Our target is a WXG100 family type VII secretion target protein from Streptomyces. The site we are looking at is mostly helical, with a loop at one edge, and it mixes tryptophans with charged and polar side chains.

Here is the target sequence: MAIELTDELIKLEEAAIAEHTKVLAIQAGHGRPADGDGWTDAQHTAWQQQWDAWRTAAEAVQAAITAHAEATEQSRYEVERELKRKVRHPEPEGE

And here is our starting design, a 70-residue minibinder: SERKRKLKREVGEMFSDEFEALADYMGPSGKFSELSERNKATVRKMISDILALIRIAVSPEDFKLFLSML

A model of the two together, with the target as the first chain:
């Protein structure tokens, strides 16, 4: 039986991934805080703002997964796993 | 135990990106004791935030089990 997902869940996961990607981009652009001379105050602030944005998006997707799994009587673990798989490794589907 | 191994694997799979960001933040040494006090505070916040997400994602019993493995 295939796991059921909604467009809303997919969009929430995509948004959380986008925020996480921005966190990693800041880390790559500035270097690691422990490397070299470290980060400036402005770099720390920008990272903190992006981490918090990601946390907010991640909490939203986690809550939505729980609600969707309960509403459809699907396993929460399987819904989360399928959601991440679909969004991270999208495959063309026959129409 | 098999239960502990399964839980660690499932949490690691569900939150692999989050753990990757933490590891990247800490750098190749990974030594918490060598971080500045500011960076230690940041790492503690990252861990706390990740744990909060895990708590949403797993049962209360599995969360307690996960904490026991830290």
């Amino acid at each position: 039986m295939a796991i059921e997902l909604t467009d809303e869940l997919i969009k929430l996961e995509e948004a959380a991934i986008a925020e996480h990607t921005k966190v990693l981009a800041i880390q790559a652009g500035h270097g690691r805080p422990a490397d070299g001379d470290g980060w400036t105050d402005a770099q720390h602030t920008a990272w903190q703002q992006q981490w918090d944005a990601w946390r907010t998006a991640a909490e939203a997707v986690q809550a939505a997964i729980t609600a969707h799994a309960e509403a459809t009587e699907q396993s929460r673990y399987e819904v989360e796993r399928e959601l991440k798989r679909k969004v991270r490794h999208p495959e063309p589907e026959g129409e | 135990s098999e239960r502990k191994r399964k839980l660690k694997r499932e949490v690691g799979e569900m939150f692999s990106d989050e753990f990757e960001a933490l590891a990247d933040y800490m750098g190749p040494s990974g030594k918490f004791s060598e971080l500045s006090e500011r960076n230690k505070a940041t790492v503690r916040k990252m861990i706390s935030d990740i744990l909060a997400l895990i708590r949403i994602a797993v049962s209360p019993e599995d969360f307690k089990l996960f904490l026991s493995m830290l």

Two binder helices meet this site. Helix 1 stretches from the target's Tyr77, past His20, to the loop holding Arg32 and Pro33, while helix 2 lies along the target's Trp47, Trp51 and Arg55.

None of these binders has been made or tested, so every structure and outcome is computed. Each variant makes one replacement in the best design so far, which we call the reference.

## Variant 1: P28G

Here is the call for P28G: predicted binding is flat. Pro28, in a binder loop, rests against the target's Arg32, and glycine only grazes it. Helix 2 picks up hydrogen bonds elsewhere, which may offset the lost packing.

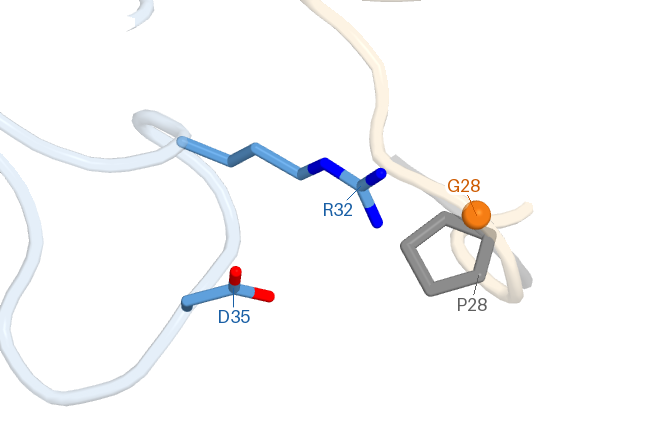
P28G near the target's Arg32 and Asp35, with the old side chain in gray, the new one in orange and target residues in blue. In every panel, a dashed line is a polar contact in that particular model; some don't hold up in repeat predictions, and the text doesn't count them.

## Variant 2: D49P

In the presence of D49P, modelled binding appears greatly diminished. Asp49, in binder helix 2, hydrogen-bonds to the target's Trp51 and forms a salt bridge with Arg55. Proline touches both but supplies neither interaction. It also lacks the backbone amide hydrogen a helix relies on, so strain probably adds to the cost.

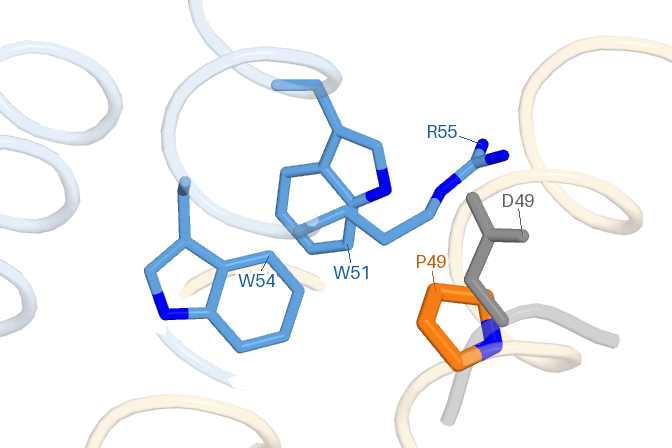
D49P with the target's Trp51, Trp54 and Arg55.

## Variant 3: M26I

In the M26I variant, the predicted interaction is preserved. Met26, in binder helix 1, only brushes the target's Ala34, and isoleucine only brushes Arg32, so there seems to be little at stake.

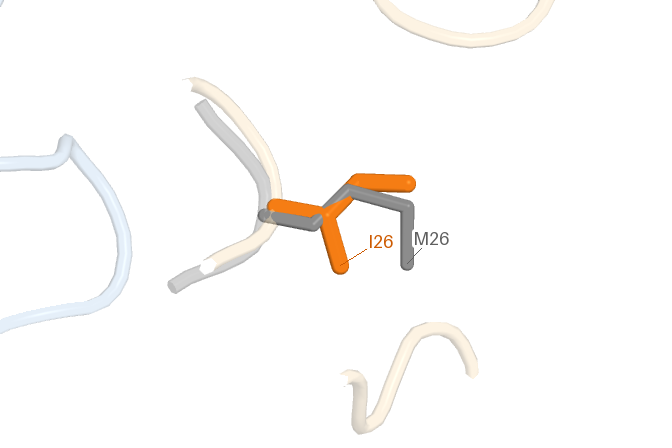
M26I, with no target residue close enough to be drawn.

## Variant 4: Y25I

Y25I is expected to leave complex formation about where it is. Tyr25, in binder helix 1, lies against the target's Pro33, Trp39 and Trp47. Isoleucine keeps the first two and exchanges Trp47 for Gln27, apparently an even trade.

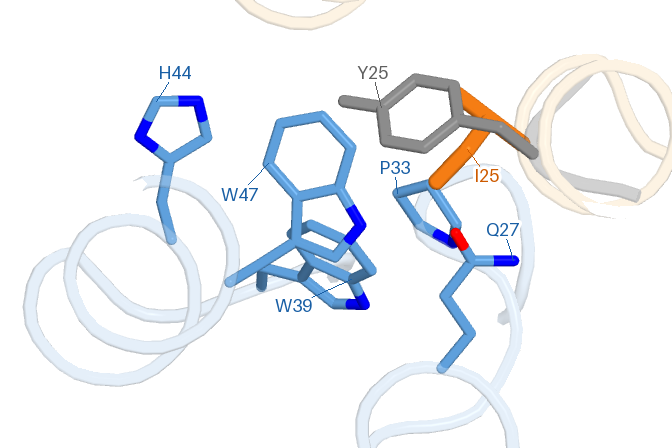
Y25I among the target's Gln27, Pro33, Trp39, His44 and Trp47.

## Variant 5: N39H

Basically, N39H pushes computed binding neither up nor down. Asn39, in binder helix 2, skims the target's Pro33, Ala34 and His44. Histidine settles more closely against the target's Pro33 and Trp39, so added contact alone does not guarantee a gain.

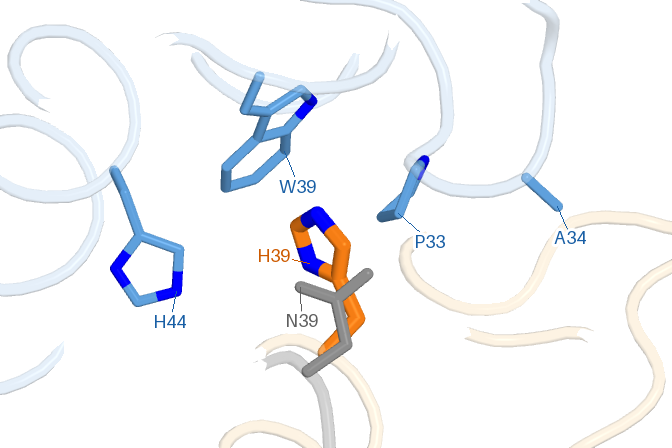
N39H beside the target's Pro33, Ala34, Trp39 and His44.

## Variant 6: M26A

We set M26A against the reference, and its predicted binding is indistinguishable. Alanine gives up methionine's faint touch on the target's Ala34 and finds no steady partner. Together with the isoleucine result, this suggests that the side chain here contributes little.

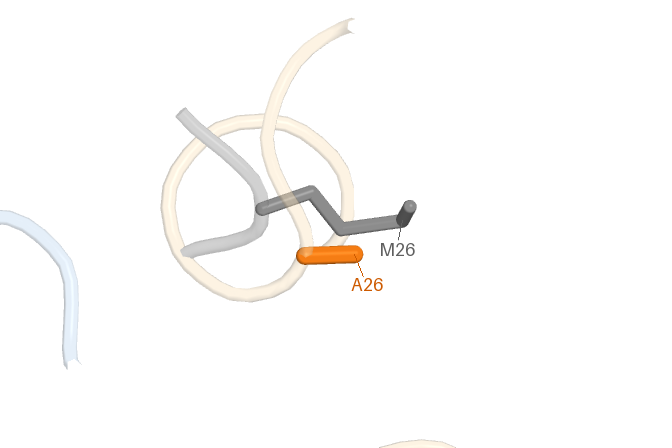
M26A, with no target residue near enough to show.

## Variant 7: D24E

The call for D24E is that modelled binding stays level. Asp24, in binder helix 1, forms a salt bridge with the target's Arg32, plus hydrogen bonds to that residue and Gln27. The longer glutamate keeps only the salt bridge, at no evident cost. Our reference is still the starting design.

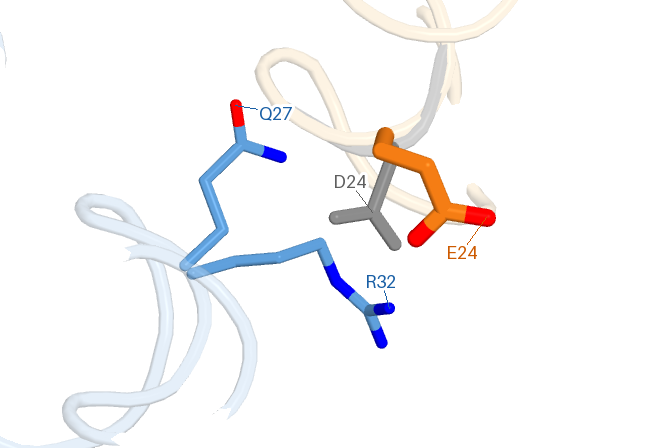
D24E with the target's Gln27 and Arg32.

## Variant 8: A21E

With A21E present, predicted binding appears enhanced. Ala21, in binder helix 1, offers only a backbone hydrogen bond to the target's Gln27. Glutamate hydrogen-bonds to the target's His20 and Gln27 and lies against His20 and Trp54. Its length probably lets it pack among the rings while bringing a carboxylate to polar partners. We carry A21E forward as the new reference.

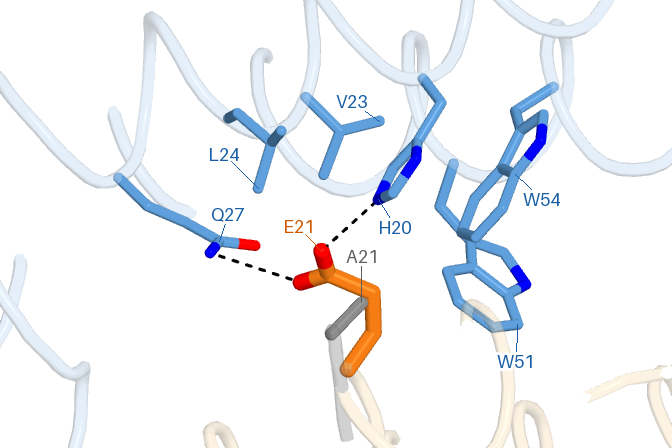
A21E among the target's His20, Gln27, Trp51 and Trp54.

## Variant 9: E21F

In the E21F variant, the computed interaction is weakened. Phenylalanine leaves the target's His20 and Trp54 and leans on Gln27, Pro33, Trp39 and Trp47. Its ring cannot make glutamate's hydrogen bonds, and the new packing seemingly does not repay them. We keep Glu21 in the binder.

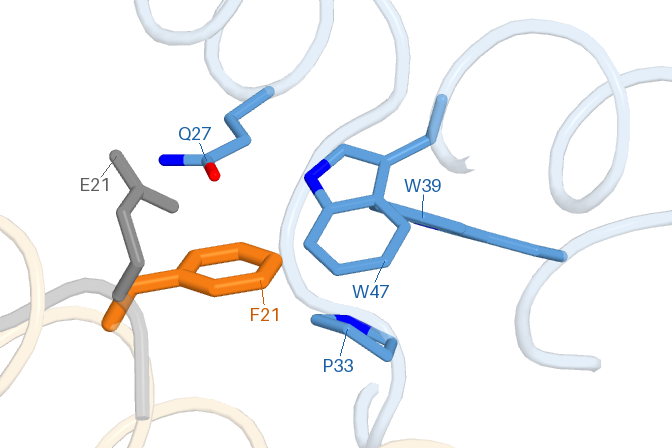
E21F, with the old binder laid onto the new pose, near the target's Gln27, Pro33, Trp39 and Trp47.

## Variant 10: D17I

D17I is predicted to strongly disfavor complex formation. Asp17, in binder helix 1, sits against the target's His20 and Trp54 and pairs with the positive charge of Arg88. Isoleucine holds no steady contact, and the binder shifts its pose, losing other helix 1 contacts too. We can infer that this aspartate helps anchor the helix.

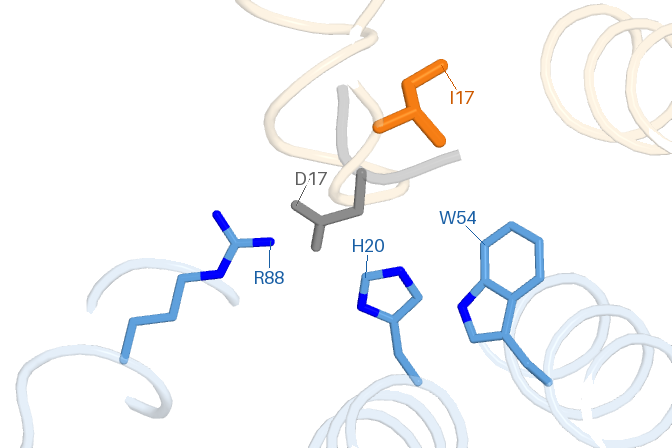
D17I with the target's His20, Trp54 and Arg88.

## Variant 11: Y25G

Basically, Y25G moves predicted binding nowhere. Glycine gives up tyrosine's packing against the target's Pro33 and Trp47 and scarcely reaches Ala34. New contacts elsewhere may compensate, including one between the binder's Glu21 and the target's Trp51.

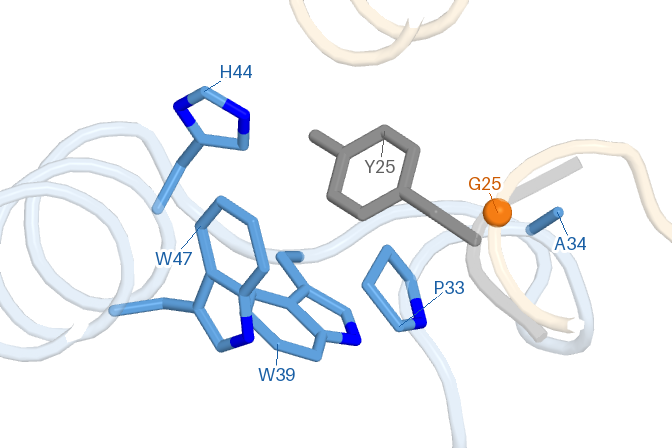
Y25G near the target's Pro33, Ala34, Trp39, His44 and Trp47.

## Variant 12: M14W

Set against the reference, M14W proves inferior in modelled binding. Met14, in binder helix 1, touches the target's Glu80 and makes a backbone hydrogen bond to Lys84. Tryptophan keeps Glu80 and adds the target's Tyr77, but the hydrogen bond goes. Perhaps the rigid ring keeps the backbone from sitting as it does with flexible methionine.

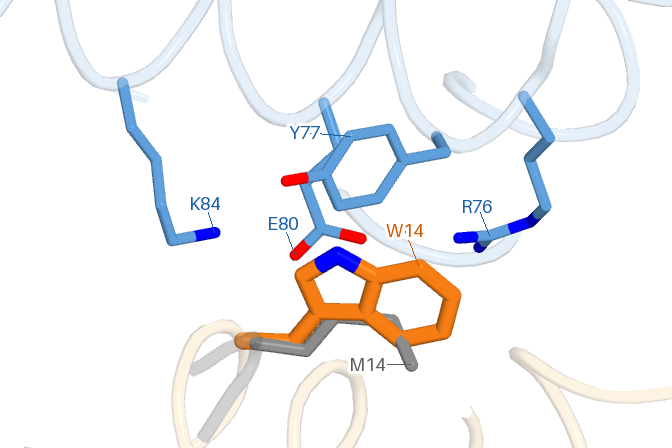
M14W beside the target's Arg76, Tyr77, Glu80 and Lys84.

## Variant 13: R38F

Here is the call for R38F: predicted binding is down. Arg38, in binder helix 2, forms a salt bridge with the target's Asp41 and rests on His44. Phenylalanine retains only His44, so the missing charge pair is the likely cause.

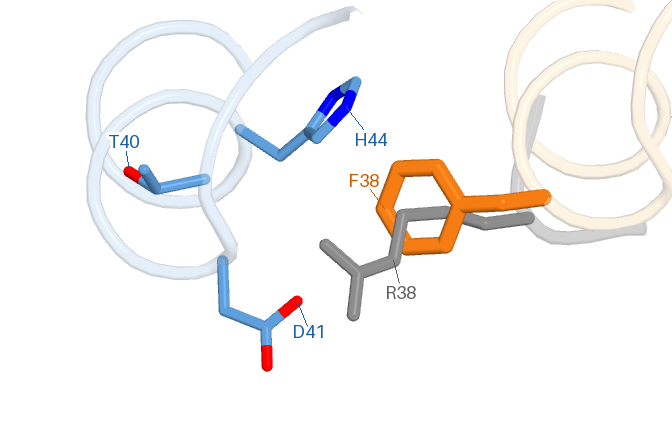
R38F with the target's Thr40, Asp41 and His44.

## Variant 14: A57Q

In the presence of A57Q, computed binding appears sharply diminished. Ala57, in binder helix 2, makes a backbone hydrogen bond to the target's Arg76. Glutamine keeps it, presses against the target's Gln62 and Arg76, and hydrogen-bonds to Thr66. But look along the helix: the binder's Ile56 comes away from the target's Glu59 and Gln62, and the binder's Asp49 stops packing against the target's Trp51. The larger side chain may be unseating its own helix.

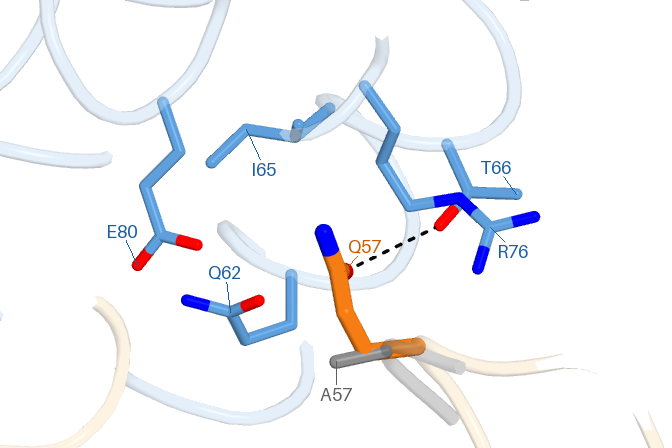
A57Q among the target's Gln62, Ile65, Thr66, Arg76 and Glu80.

## Variant 15: Y25L

In the Y25L variant, the predicted interaction is weakened. Leucine keeps the target's Pro33 and loses Trp47. It is tempting to blame that loss, but glycine, and isoleucine on the earlier reference, also lose Trp47 without penalty. The contacts do not explain this result.

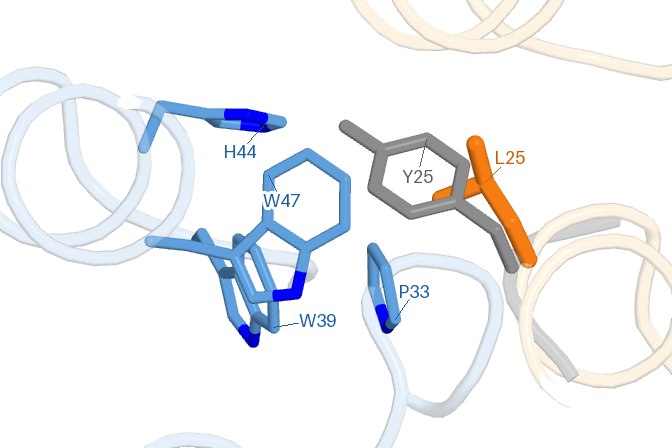
Y25L near the target's Pro33, Trp39, His44 and Trp47.

## Variant 16: E21K

E21K is expected to heavily disfavor complex formation. Lysine lies against the target's Val23, Leu24 and Trp51, abandoning the hydrogen bonds to His20 and Gln27. As with phenylalanine, packing seems a poor substitute for those bonds, and the reversed charge may deepen the loss.

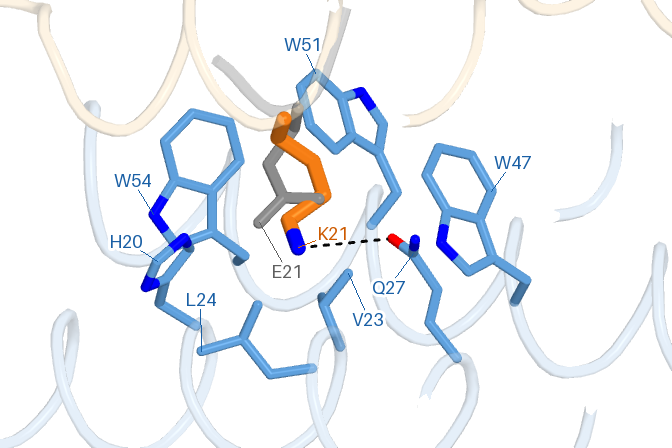
E21K among the target's His20, Val23, Leu24, Gln27, Trp51 and Trp54.

## Variant 17: D24W

Basically, D24W pushes predicted binding upward. In the current reference, the binder's Asp24 has only its salt bridge to the target's Arg32. Tryptophan trades that for a backbone hydrogen bond to Arg32 and broad contact with the target's Gln27, Gly31, Arg32, Pro33 and Trp39. The binder's Glu21, Tyr25 and Pro28 gain packing as well. A wide, flat ring apparently suits this loop better than a charge pair does, and we carry D24W forward.

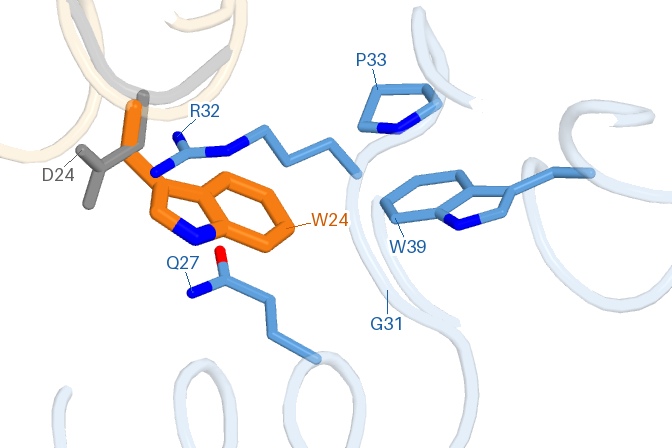
D24W with the target's Gln27, Gly31, Arg32, Pro33 and Trp39.

## What the target wants

The best design overall is A21E/D24W, with far better predicted binding than the start and a confidently modelled interface.

Here is its sequence: SERKRKLKREVGEMFSDEFEELAWYMGPSGKFSELSERNKATVRKMISDILALIRIAVSPEDFKLFLSML

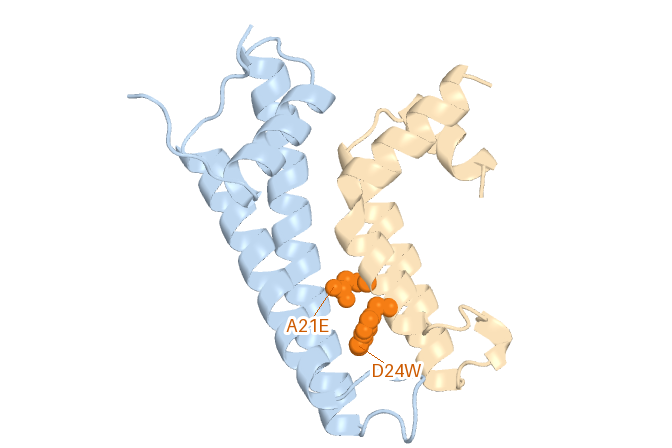
The whole final complex, with the target in pale blue, the binder in pale orange and the A21E/D24W side chains as orange spheres.

So what do the predictions favor? On binder helix 1, they favor aspartate at 17 for the target's Arg88, glutamate at 21 for its His20 and Gln27, and tryptophan at 24 to cover the loop around its Pro33. At binder position 14, they prefer methionine to tryptophan.

On binder helix 2, they favor arginine at 38 facing the target's Asp41, aspartate at 49 facing its Trp51 and Arg55, and a small alanine at 57. The binder's Thr42, Met46, Leu53 and Ile56 supply packing along this helix, though no variant probes them.

Binder positions 26, 28 and 39 tolerate the replacements tried, while 25 follows no simple rule. The predictions steer us away from proline within helix 2, from extra bulk at 14 or 57, and from giving up the charged side chains at 17, 21 and 38.